Researcher: The nanobody covers a surface of helices and strands on 50S ribosomal protein L7ae, where tyrosines and a valine lie among charged side chains.

The target is: MNKILSILGLCMKAGLLSAGDASAENAIKSQNAKLVIVADDASANTKKKFYNSCEFYKVKIVYYGNKEELGKAVGKAERSVMAVCDDGFTKKLEGLLEA

The starting binder is: QVQLVESGGGLVQPGGSLRLSCVASGFTLSSSSNYVMGWFRQAPGKEREGLSRIDIGILGITSYSDSVKGRFTISRDNAKNTVYLQMNSLKPEDTAVYYCARRHVLRRRDSDYDYWGQGTQVTVSS

Folding the sequences together gives this model.
């Protein structure tokens, strides 16, 4: 498991990750989401939905990994989308994602 | 290492067209890319101006500055690892050195473009 996936697992354990379509959407609309991660193999509709929501609510969005590995990293079934709801975790993840 | 190489510049009459190319190496233009490619220009004595950008990811979303909207079109060919700028209805005020550049999607400022091409001269003159 690489460092990004490990940090997502820690973020989930800390209660600061909204994993799943509905949970991530609610976090974006309530301004709790600081960074949205979308699986590379998410459907075109899912990608469009979250791109549009993140643009409207001014939330950073990035593509990473696949549904299976994202879900596994957070102790869940496949997950297309997750929202990081903490500035500290976001800063760490952004550094790794930009590398 | 990341490199960007522009080509397709030259001398053209007002009203004419040019197509600029930006060939990328050291990274791949793909549906899983988190990069934004942009076209910029700089005329003598002026500040560098952002013209257009394309999100390289799956949606391929484009945007344009007001000065070029409707006349310029950004596009890409992932198989050739190339970004294009089609420039139509060229005017003398479009005369400049044109640059392509790359930034990460998580960085949103023009100052956040971290890789630049060498530039290609476009001159629009009678």
């Amino acid at each position: 498991m690489n460092k990004i996936l490990s940090i997502l697992g820690l973020c989930m354990k800390a209660g600061l990750l909204s994993a799943g379509d509905a949970s991530a959407e609610n976090a974006i609309k309530s301004q709790n989401a600081k960074l949205v991660i979308v699986a590379d193999d998410a459907s075109a509709n899912t990608k469009k939905k979250f791109y549009n929501s993140c643009e409207f609510y001014k939330v950073k969005i990035v593509y990473y990994g696949n549904k299976e590995e994202l879900g596994k990293a957070v102790g869940k079934a496949e997950r297309s989308v997750m929202a990081v709801c903490d500035d500290g975790f976001t800063k760490k993840l952004e550094g790794l994602l930009e590398a | 290492q990341v490199q960007l190489v522009e080509s397709g510049g030259g001398l053209v009459q007002p009203g004419g067209s040019l197509r600029l190319s930006c060939v990328a190496s050291g990274f791949t233009l793909s549906s899983s890319s988190n990069y934004v490619m942009g076209w910029f220009r700089q005329a003598p004595g002026k500040e560098r101006e952002g013209l257009s950008r394309i999100d390289i990811g799956i949606l391929g979303i484009t945007s344009y500055s007001d000065s070029v909207k409707g006349r310029f079109t950004i596009s890409r060919d992932n198989a050739k690892n190339t970004v294009y700028l089609q420039m139509n209805s060229l005017k003398p005020e479009d005369t400049a050195v044109y640059y392509c550049a790359r930034r990460h999607v998580l960085r949103r400022r023009d100052s956040d473009y971290d890789y630049w091409g060498q530039g290609t001269q476009v001159t629009v003159s009678s």

Modeller: Every structure and binding effect here is a computed, presumably reasonable guess, not a measurement. Numbering is sequential along each chain, with no antibody scheme. Initially, the binder's CDR1 loop meets target Asp40, Val62 and Tyr63, CDR2 covers target Lys47, Lys48 and Tyr51, and CDR3 reaches target Glu55, Lys60, Glu94, Leu97 and Glu98. Each candidate edits the baseline, the best binder so far, and is compared with it.

Researcher: How does histidine in place of Arg107, in CDR3, alter the interaction?

Modeller: The predicted interaction is essentially unaltered, so the baseline stays. Arginine forms a salt bridge with target Glu98 but sits near positive target Lys60. Histidine hydrogen-bonds to that glutamate instead, perhaps trading less attraction for less repulsion.

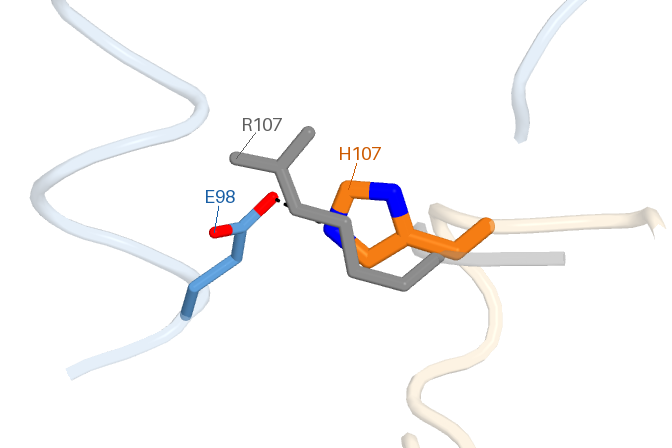
Histidine (orange) in place of Arg107 (gray), with target Glu98 (blue). The close-ups each come from a single predicted structure, whose polar contacts are dashed; the text counts only contacts that most of the models share.

Researcher: Does binding improve with threonine in place of Asp55, valine in place of Ile58 and lysine in place of Leu59, all in CDR2?

Modeller: No, predicted binding is far worse. Binder Ile58 rests against target Lys47, and binder Leu59 against target Lys48 and Tyr51, which binder Asp55 only grazes. The candidate has no reliable placement. Adding lysine beside lysines may cause repulsion, but no edit is isolated.

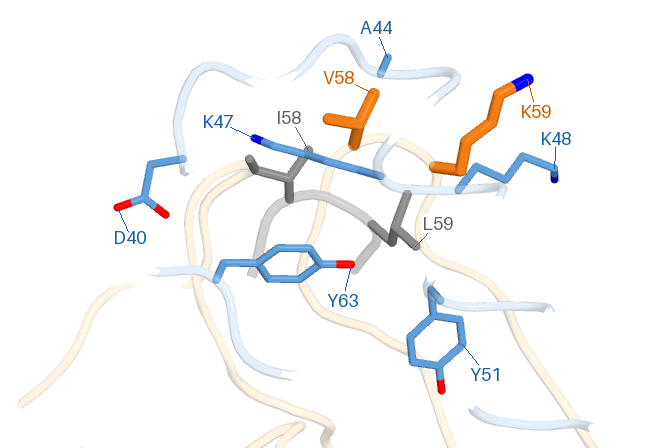
Lysine in place of Leu59 and valine in place of Ile58, with target Lys47, Lys48 and Tyr51.

Researcher: Predict target engagement with asparagine in place of His104 and lysine in place of Leu106, in CDR3.

Modeller: Probably far weaker engagement. Binder His104 hydrogen-bonds to the backbone of target Leu97, while binder Leu106 lies against target Lys60, Glu94 and Glu98. Both fits may be disrupted, though the candidate's position is too uncertain to tell.

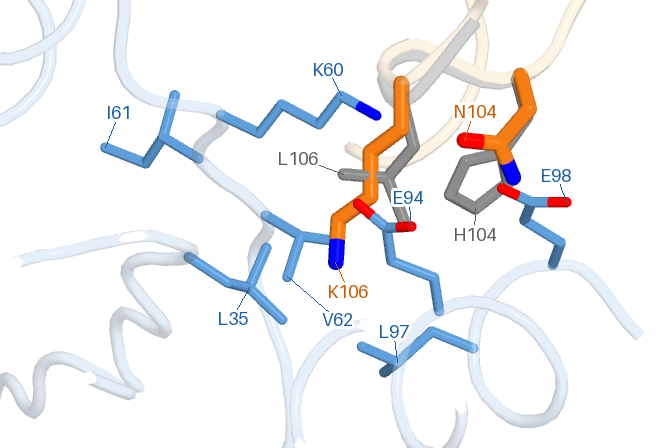
Lysine in place of Leu106 and asparagine in place of His104, overlaid on the baseline pose, with target Lys60, Glu94, Leu97 and Glu98.

Researcher: What does isoleucine in place of Val105, in CDR3, do to the interaction?

Modeller: The modelled interaction is enhanced, and this becomes the baseline. Valine scarcely reaches target Ile61 and Val62. Isoleucine, one carbon larger, nestles against both, plus target Tyr51 and Tyr63, presumably burying more nonpolar surface. Among other shifts, binder Arg53 gains a salt bridge with target Glu55.

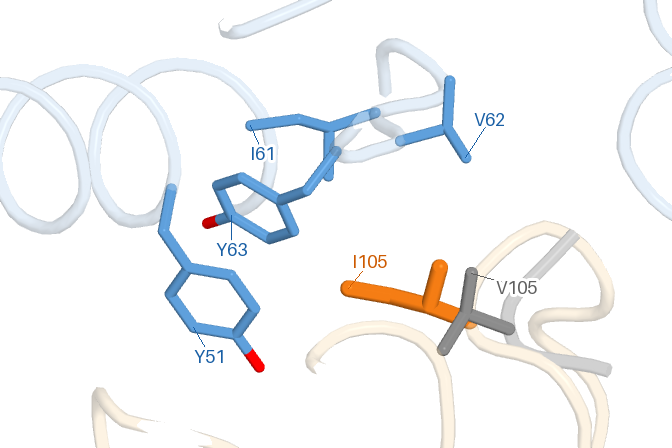
Isoleucine in place of Val105, with target Tyr51, Ile61, Val62 and Tyr63.

Researcher: Is binding better with threonine in place of Ile58 and phenylalanine in place of Ile61, in CDR2?

Modeller: Yes, predicted binding goes up, and both edits carry forward. Binder Ile58 has no lasting contact in the baseline, whereas threonine meets target Tyr63. Binder Ile61 touches only target Tyr51, while phenylalanine also covers target Lys47 and Lys48. A broad ring plausibly suits the tyrosine and the lysines' hydrocarbon stems, though either edit could supply the gain.

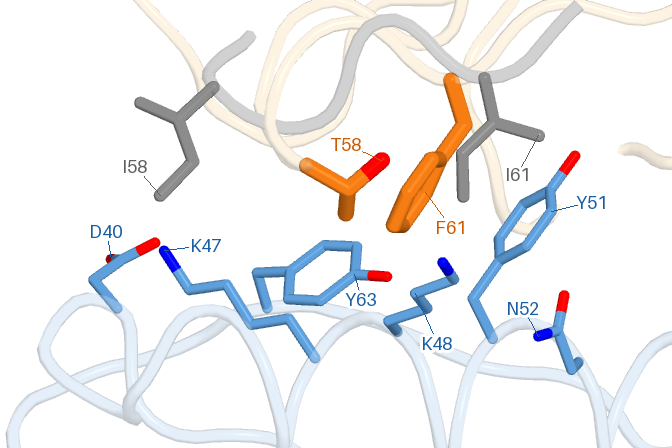
Phenylalanine in place of Ile61 and threonine in place of Ile58, with target Lys47, Lys48, Tyr51 and Tyr63.

Researcher: What happens to engagement with lysine in place of Leu106 and asparagine in place of Arg107?

Modeller: It probably becomes much weaker. Lysine takes over the salt bridge to target Glu98 but loses leucine's contact with target Val62, and asparagine finds no stable partner. Relocating the charge apparently cannot replace a nonpolar side chain and a salt bridge working together.

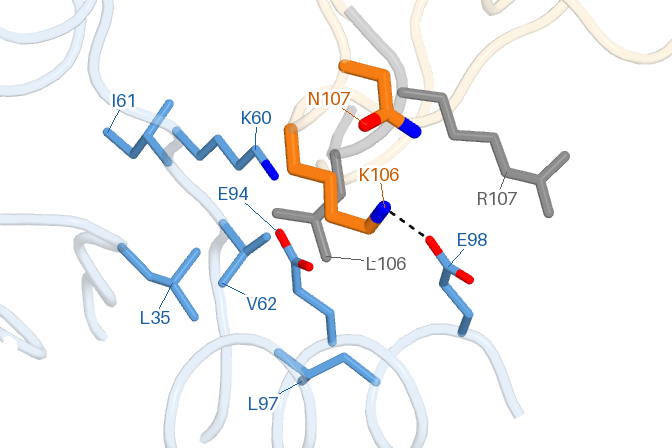
Lysine in place of Leu106 and asparagine in place of Arg107, with target Val62, Glu94 and Glu98.

Researcher: How do serine in place of Asn34, in CDR1, and glycine in place of Arg107 alter the interaction?

Modeller: The computed interaction is greatly diminished, with no dependable bound arrangement. Binder Asn34 hydrogen-bonds to the backbone of target Tyr63, which the shorter serine may not reach. Glycine also removes the side chain that pairs with target Glu98.

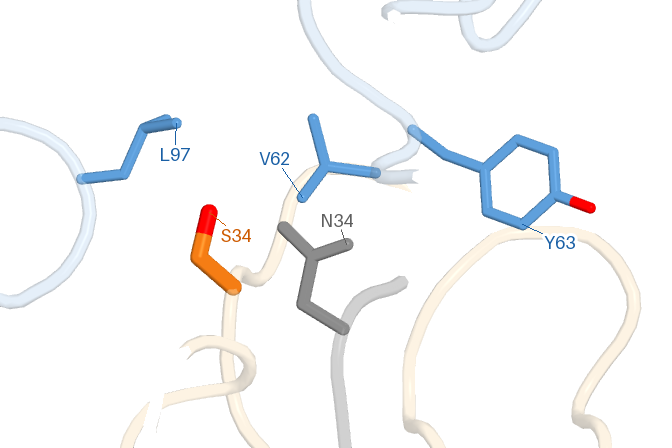
Serine in place of Asn34, with target Val62, Tyr63 and Leu97.

Researcher: Do glycine in place of Arg107 and leucine in place of Arg108, in CDR3, improve binding?

Modeller: No, it is expected to bind far worse. The salt bridges to target Glu98 and Glu55 both disappear, although leucine keeps the contact that binder Arg108 makes with target Lys60. Packing alone seems a poor substitute for pairing with these acids.

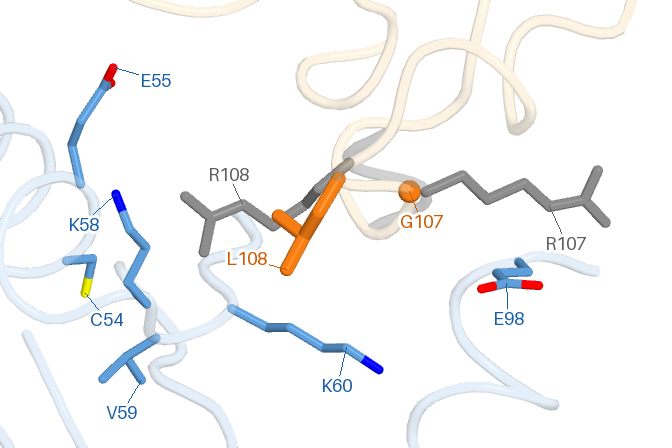
Leucine in place of Arg108 and glycine in place of Arg107, with target Glu55, Lys60 and Glu98.

Researcher: Predict engagement with tyrosine in place of Ser33, in CDR1, tryptophan in place of Thr58 and leucine in place of Phe61.

Modeller: Probably far weaker engagement. Tyrosine touches target Asp40 without serine's hydrogen bond. Tryptophan lies on target Lys47 and Lys48 rather than Tyr63, while leucine retains only target Tyr51. Covering the lysines from another position evidently does not offset the other changes.

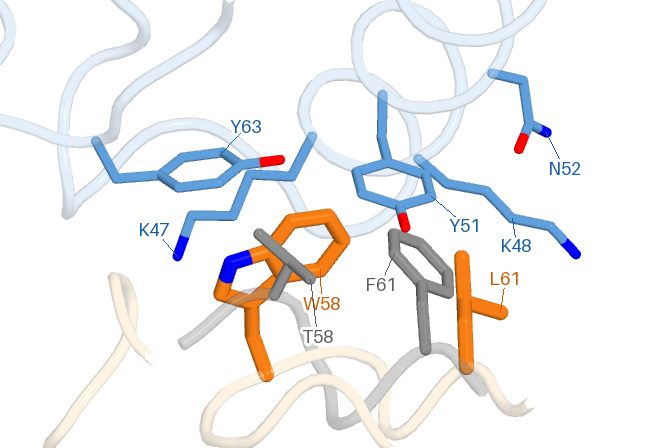
Tryptophan in place of Thr58 and leucine in place of Phe61, with target Lys47, Lys48, Tyr51 and Tyr63.

Researcher: How does lysine in place of Arg53, in CDR2, alter the interaction?

Modeller: The predicted interaction is diminished. Lysine keeps the salt bridge with target Glu55 and adds a hydrogen bond to target Tyr51, so the contacts do not explain the decline.

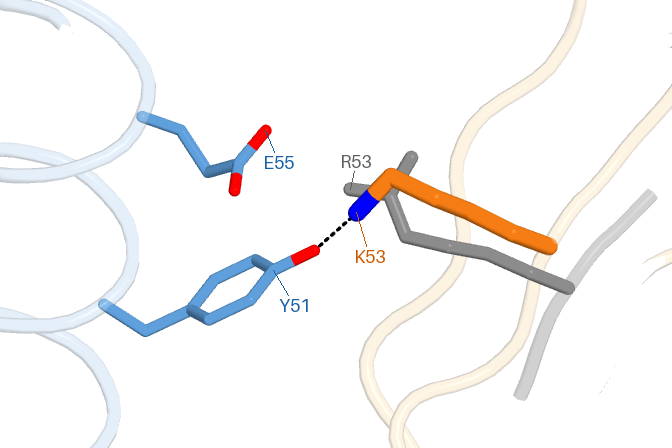
Lysine in place of Arg53, with target Tyr51 and Glu55.

Researcher: Does binding improve with methionine in place of Phe61, proline in place of Ile105 and leucine in place of Arg108?

Modeller: No, modelled binding is far worse, and the placement is unreliable. The edits remove the ring against target Tyr51, the isoleucine against target Val62 and Tyr63, and the charge facing target Glu55. Proline might also distort CDR3, but these effects cannot be separated.

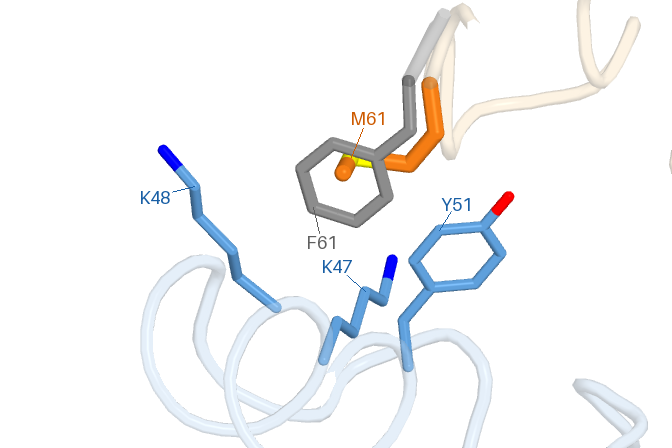
Methionine in place of Phe61, with target Lys47, Lys48 and Tyr51.

Researcher: What follows for engagement from glutamine in place of Phe61 and leucine in place of His104?

Modeller: Probably much weaker engagement, with no trustworthy picture of the complex. Glutamine offers a polar amide where a ring covers target Lys47, Lys48 and Tyr51. Leucine's side chain cannot hydrogen-bond, as histidine does to the backbone of target Leu97. Either could matter.

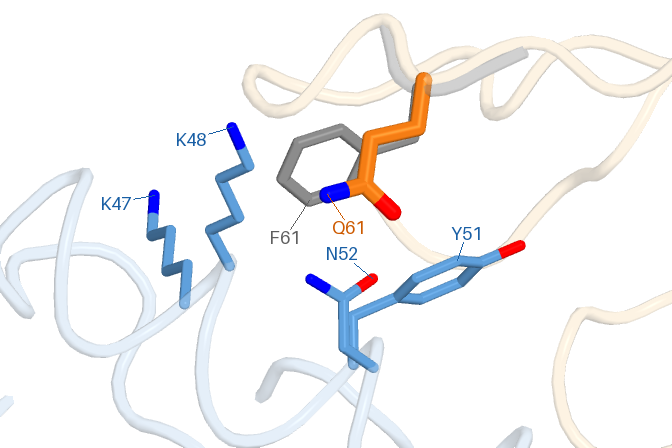
Glutamine in place of Phe61, with target Lys47, Lys48 and Tyr51.

Researcher: How does the interaction respond to serine in place of Gly57, in CDR2, lysine in place of Phe61 and isoleucine in place of Leu106?

Modeller: It is predicted to diminish. Serine gains contact with target Tyr63, and isoleucine exchanges target Val62 for target Leu35 and Lys60. Lysine keeps target Tyr51 but loses target Lys47 and Lys48, possibly through repulsion. Binder Ser33 also loses its contacts, so the cause is unclear.

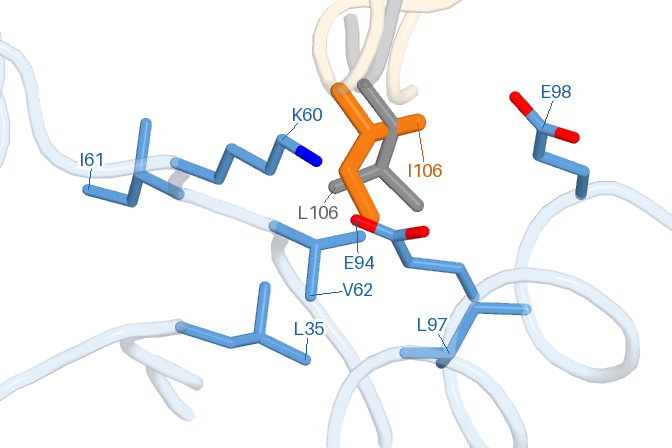
Isoleucine in place of Leu106, with target Leu35, Lys60, Val62, Glu94 and Glu98.

Researcher: Does asparagine in place of Ser33 make it bind better?

Modeller: No, predicted binding stays about the same, and the baseline keeps serine. Both small polar residues hydrogen-bond to target Asp40 and touch target Tyr63, so they appear interchangeable.

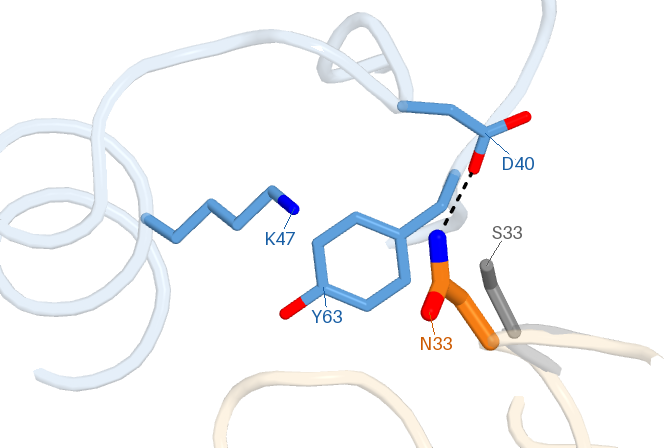
Asparagine in place of Ser33, with target Asp40, Lys47 and Tyr63.

Researcher: Predict engagement with asparagine in place of Gly57, arginine in place of Leu106 and glutamate in place of Arg108.

Modeller: Probably far weaker engagement, without a credible docked position. Binder Gly57 only brushes target Lys47, but binder Leu106 sits against target Val62, where charge may be unwelcome. Glutamate could also repel target Glu55, which arginine attracts.

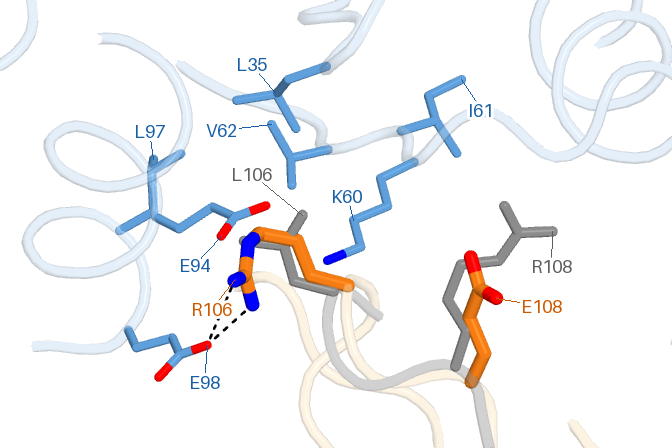
Arginine in place of Leu106 and glutamate in place of Arg108, with target Lys60, Val62, Glu94 and Glu98.

Researcher: How is the interaction altered by proline in place of Ser33, leucine in place of Ile56 and asparagine in place of Asp114, one in each CDR?

Modeller: The computed interaction is enhanced, and all three join the baseline. Proline gives up serine's hydrogen bond to target Asp40 and hardly reaches target Tyr63. The other two positions make no persistent contact before or after. Binder Asn34 regains contact with target Val62, but the contacts explain little. A change in loop shape or rigidity is one possibility.

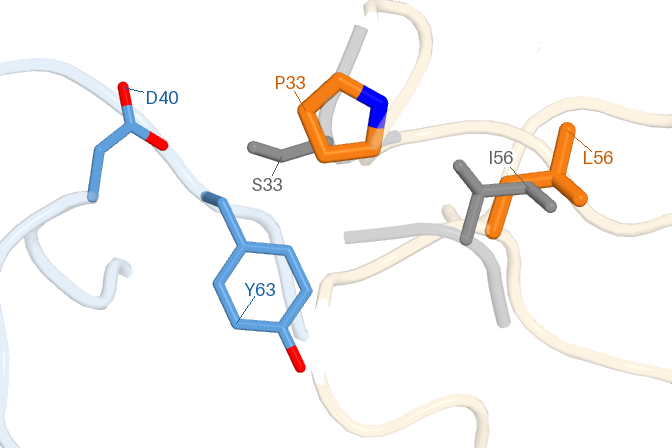
Proline in place of Ser33 and leucine in place of Ile56, with target Asp40 and Tyr63.

Researcher: Is binding better with phenylalanine in place of Thr58 and glutamate in place of Phe61?

Modeller: No, it is expected to be far worse. Threonine has no stable contact in this baseline, and its replacement reaches target Ala44 and Lys47, while binder Leu59 loses target Ala44. Glutamate keeps target Tyr51 but loses target Lys48 and forms no salt bridge. This patch may reward nonpolar cover more than opposite charge, though the bulk at binder position 58 could also hurt.

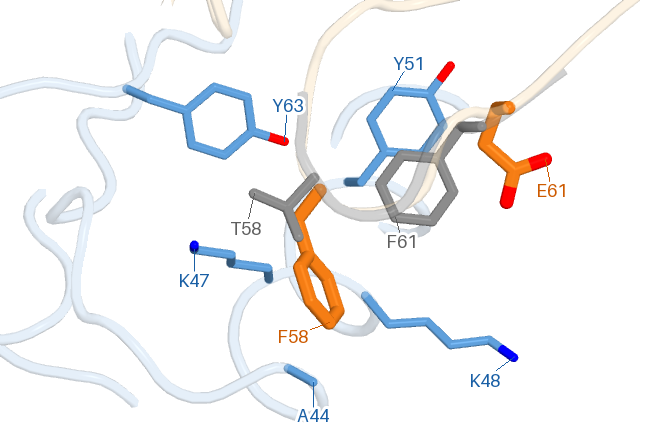
Glutamate in place of Phe61 and phenylalanine in place of Thr58, with target Ala44, Lys47, Lys48 and Tyr51.

Researcher: What does lysine in place of Arg108 mean for engagement?

Modeller: Probably weaker engagement. The salt bridge with target Glu55 survives, but contact with target Lys60 goes. Arginine's longer side chain and flat tip seem to contribute packing as well as charge.

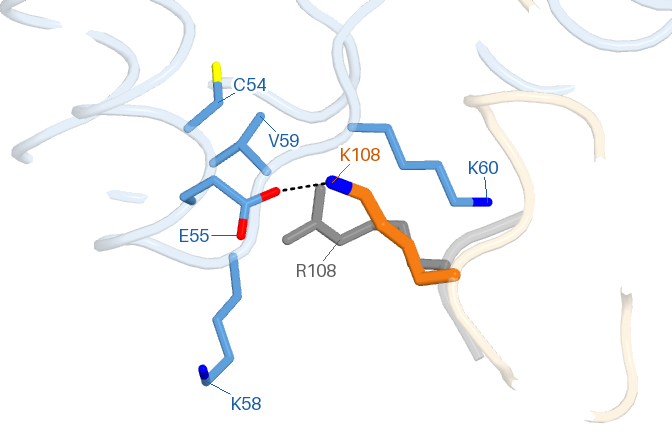
Lysine in place of Arg108, with target Glu55 and Lys60.

Researcher: Which design comes out best overall?

Modeller: The one with proline in place of Ser33, leucine in place of Ile56, threonine in place of Ile58, phenylalanine in place of Ile61, isoleucine in place of Val105 and asparagine in place of Asp114. It is predicted to bind far better than the start, with a confidently modelled interface.

Its sequence is: QVQLVESGGGLVQPGGSLRLSCVASGFTLSSSPNYVMGWFRQAPGKEREGLSRIDLGTLGFTSYSDSVKGRFTISRDNAKNTVYLQMNSLKPEDTAVYYCARRHILRRRDSDYNYWGQGTQVTVSS

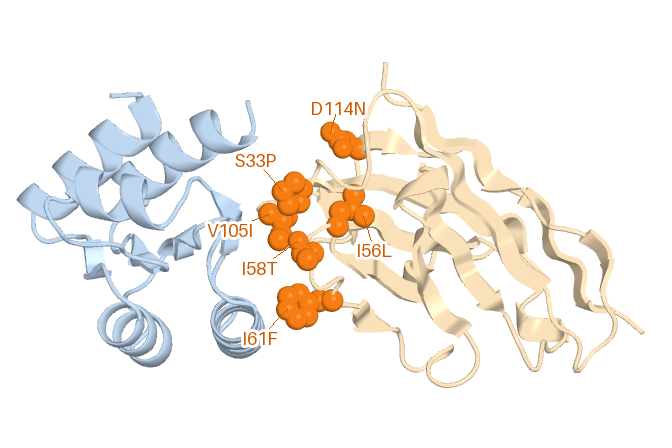
The final complex, with the target pale blue, the binder pale orange and side chains that differ from the start as orange spheres.

Researcher: What does this target want from a binder?

Modeller: The predictions favor close nonpolar packing. Binder Ile105 lies against target Val62 and Tyr63, and is the only gain traced to a single edit. Binder Phe61 covers target Lys48 and Tyr51, binder Leu59 meets target Ala44 and Lys47, and binder Leu106 touches target Val62, Glu94 and Glu98.

Around these, they favor arginine at binder positions 53 and 108, paired with target Glu55. Even lysine does worse at either. At binder position 107, facing target Glu98, histidine does about as well as arginine in the starting design. Binder Asn34, bonded to the backbone of target Tyr63, and binder His104, against target Glu98, also look worth keeping.

The predictions disfavor candidates that put charge at binder positions 59, 61 or 106, drop the ring at 61, add a large aromatic at 58 or strip away the glutamates' partners. Those warnings come from combined edits, so each is less certain alone.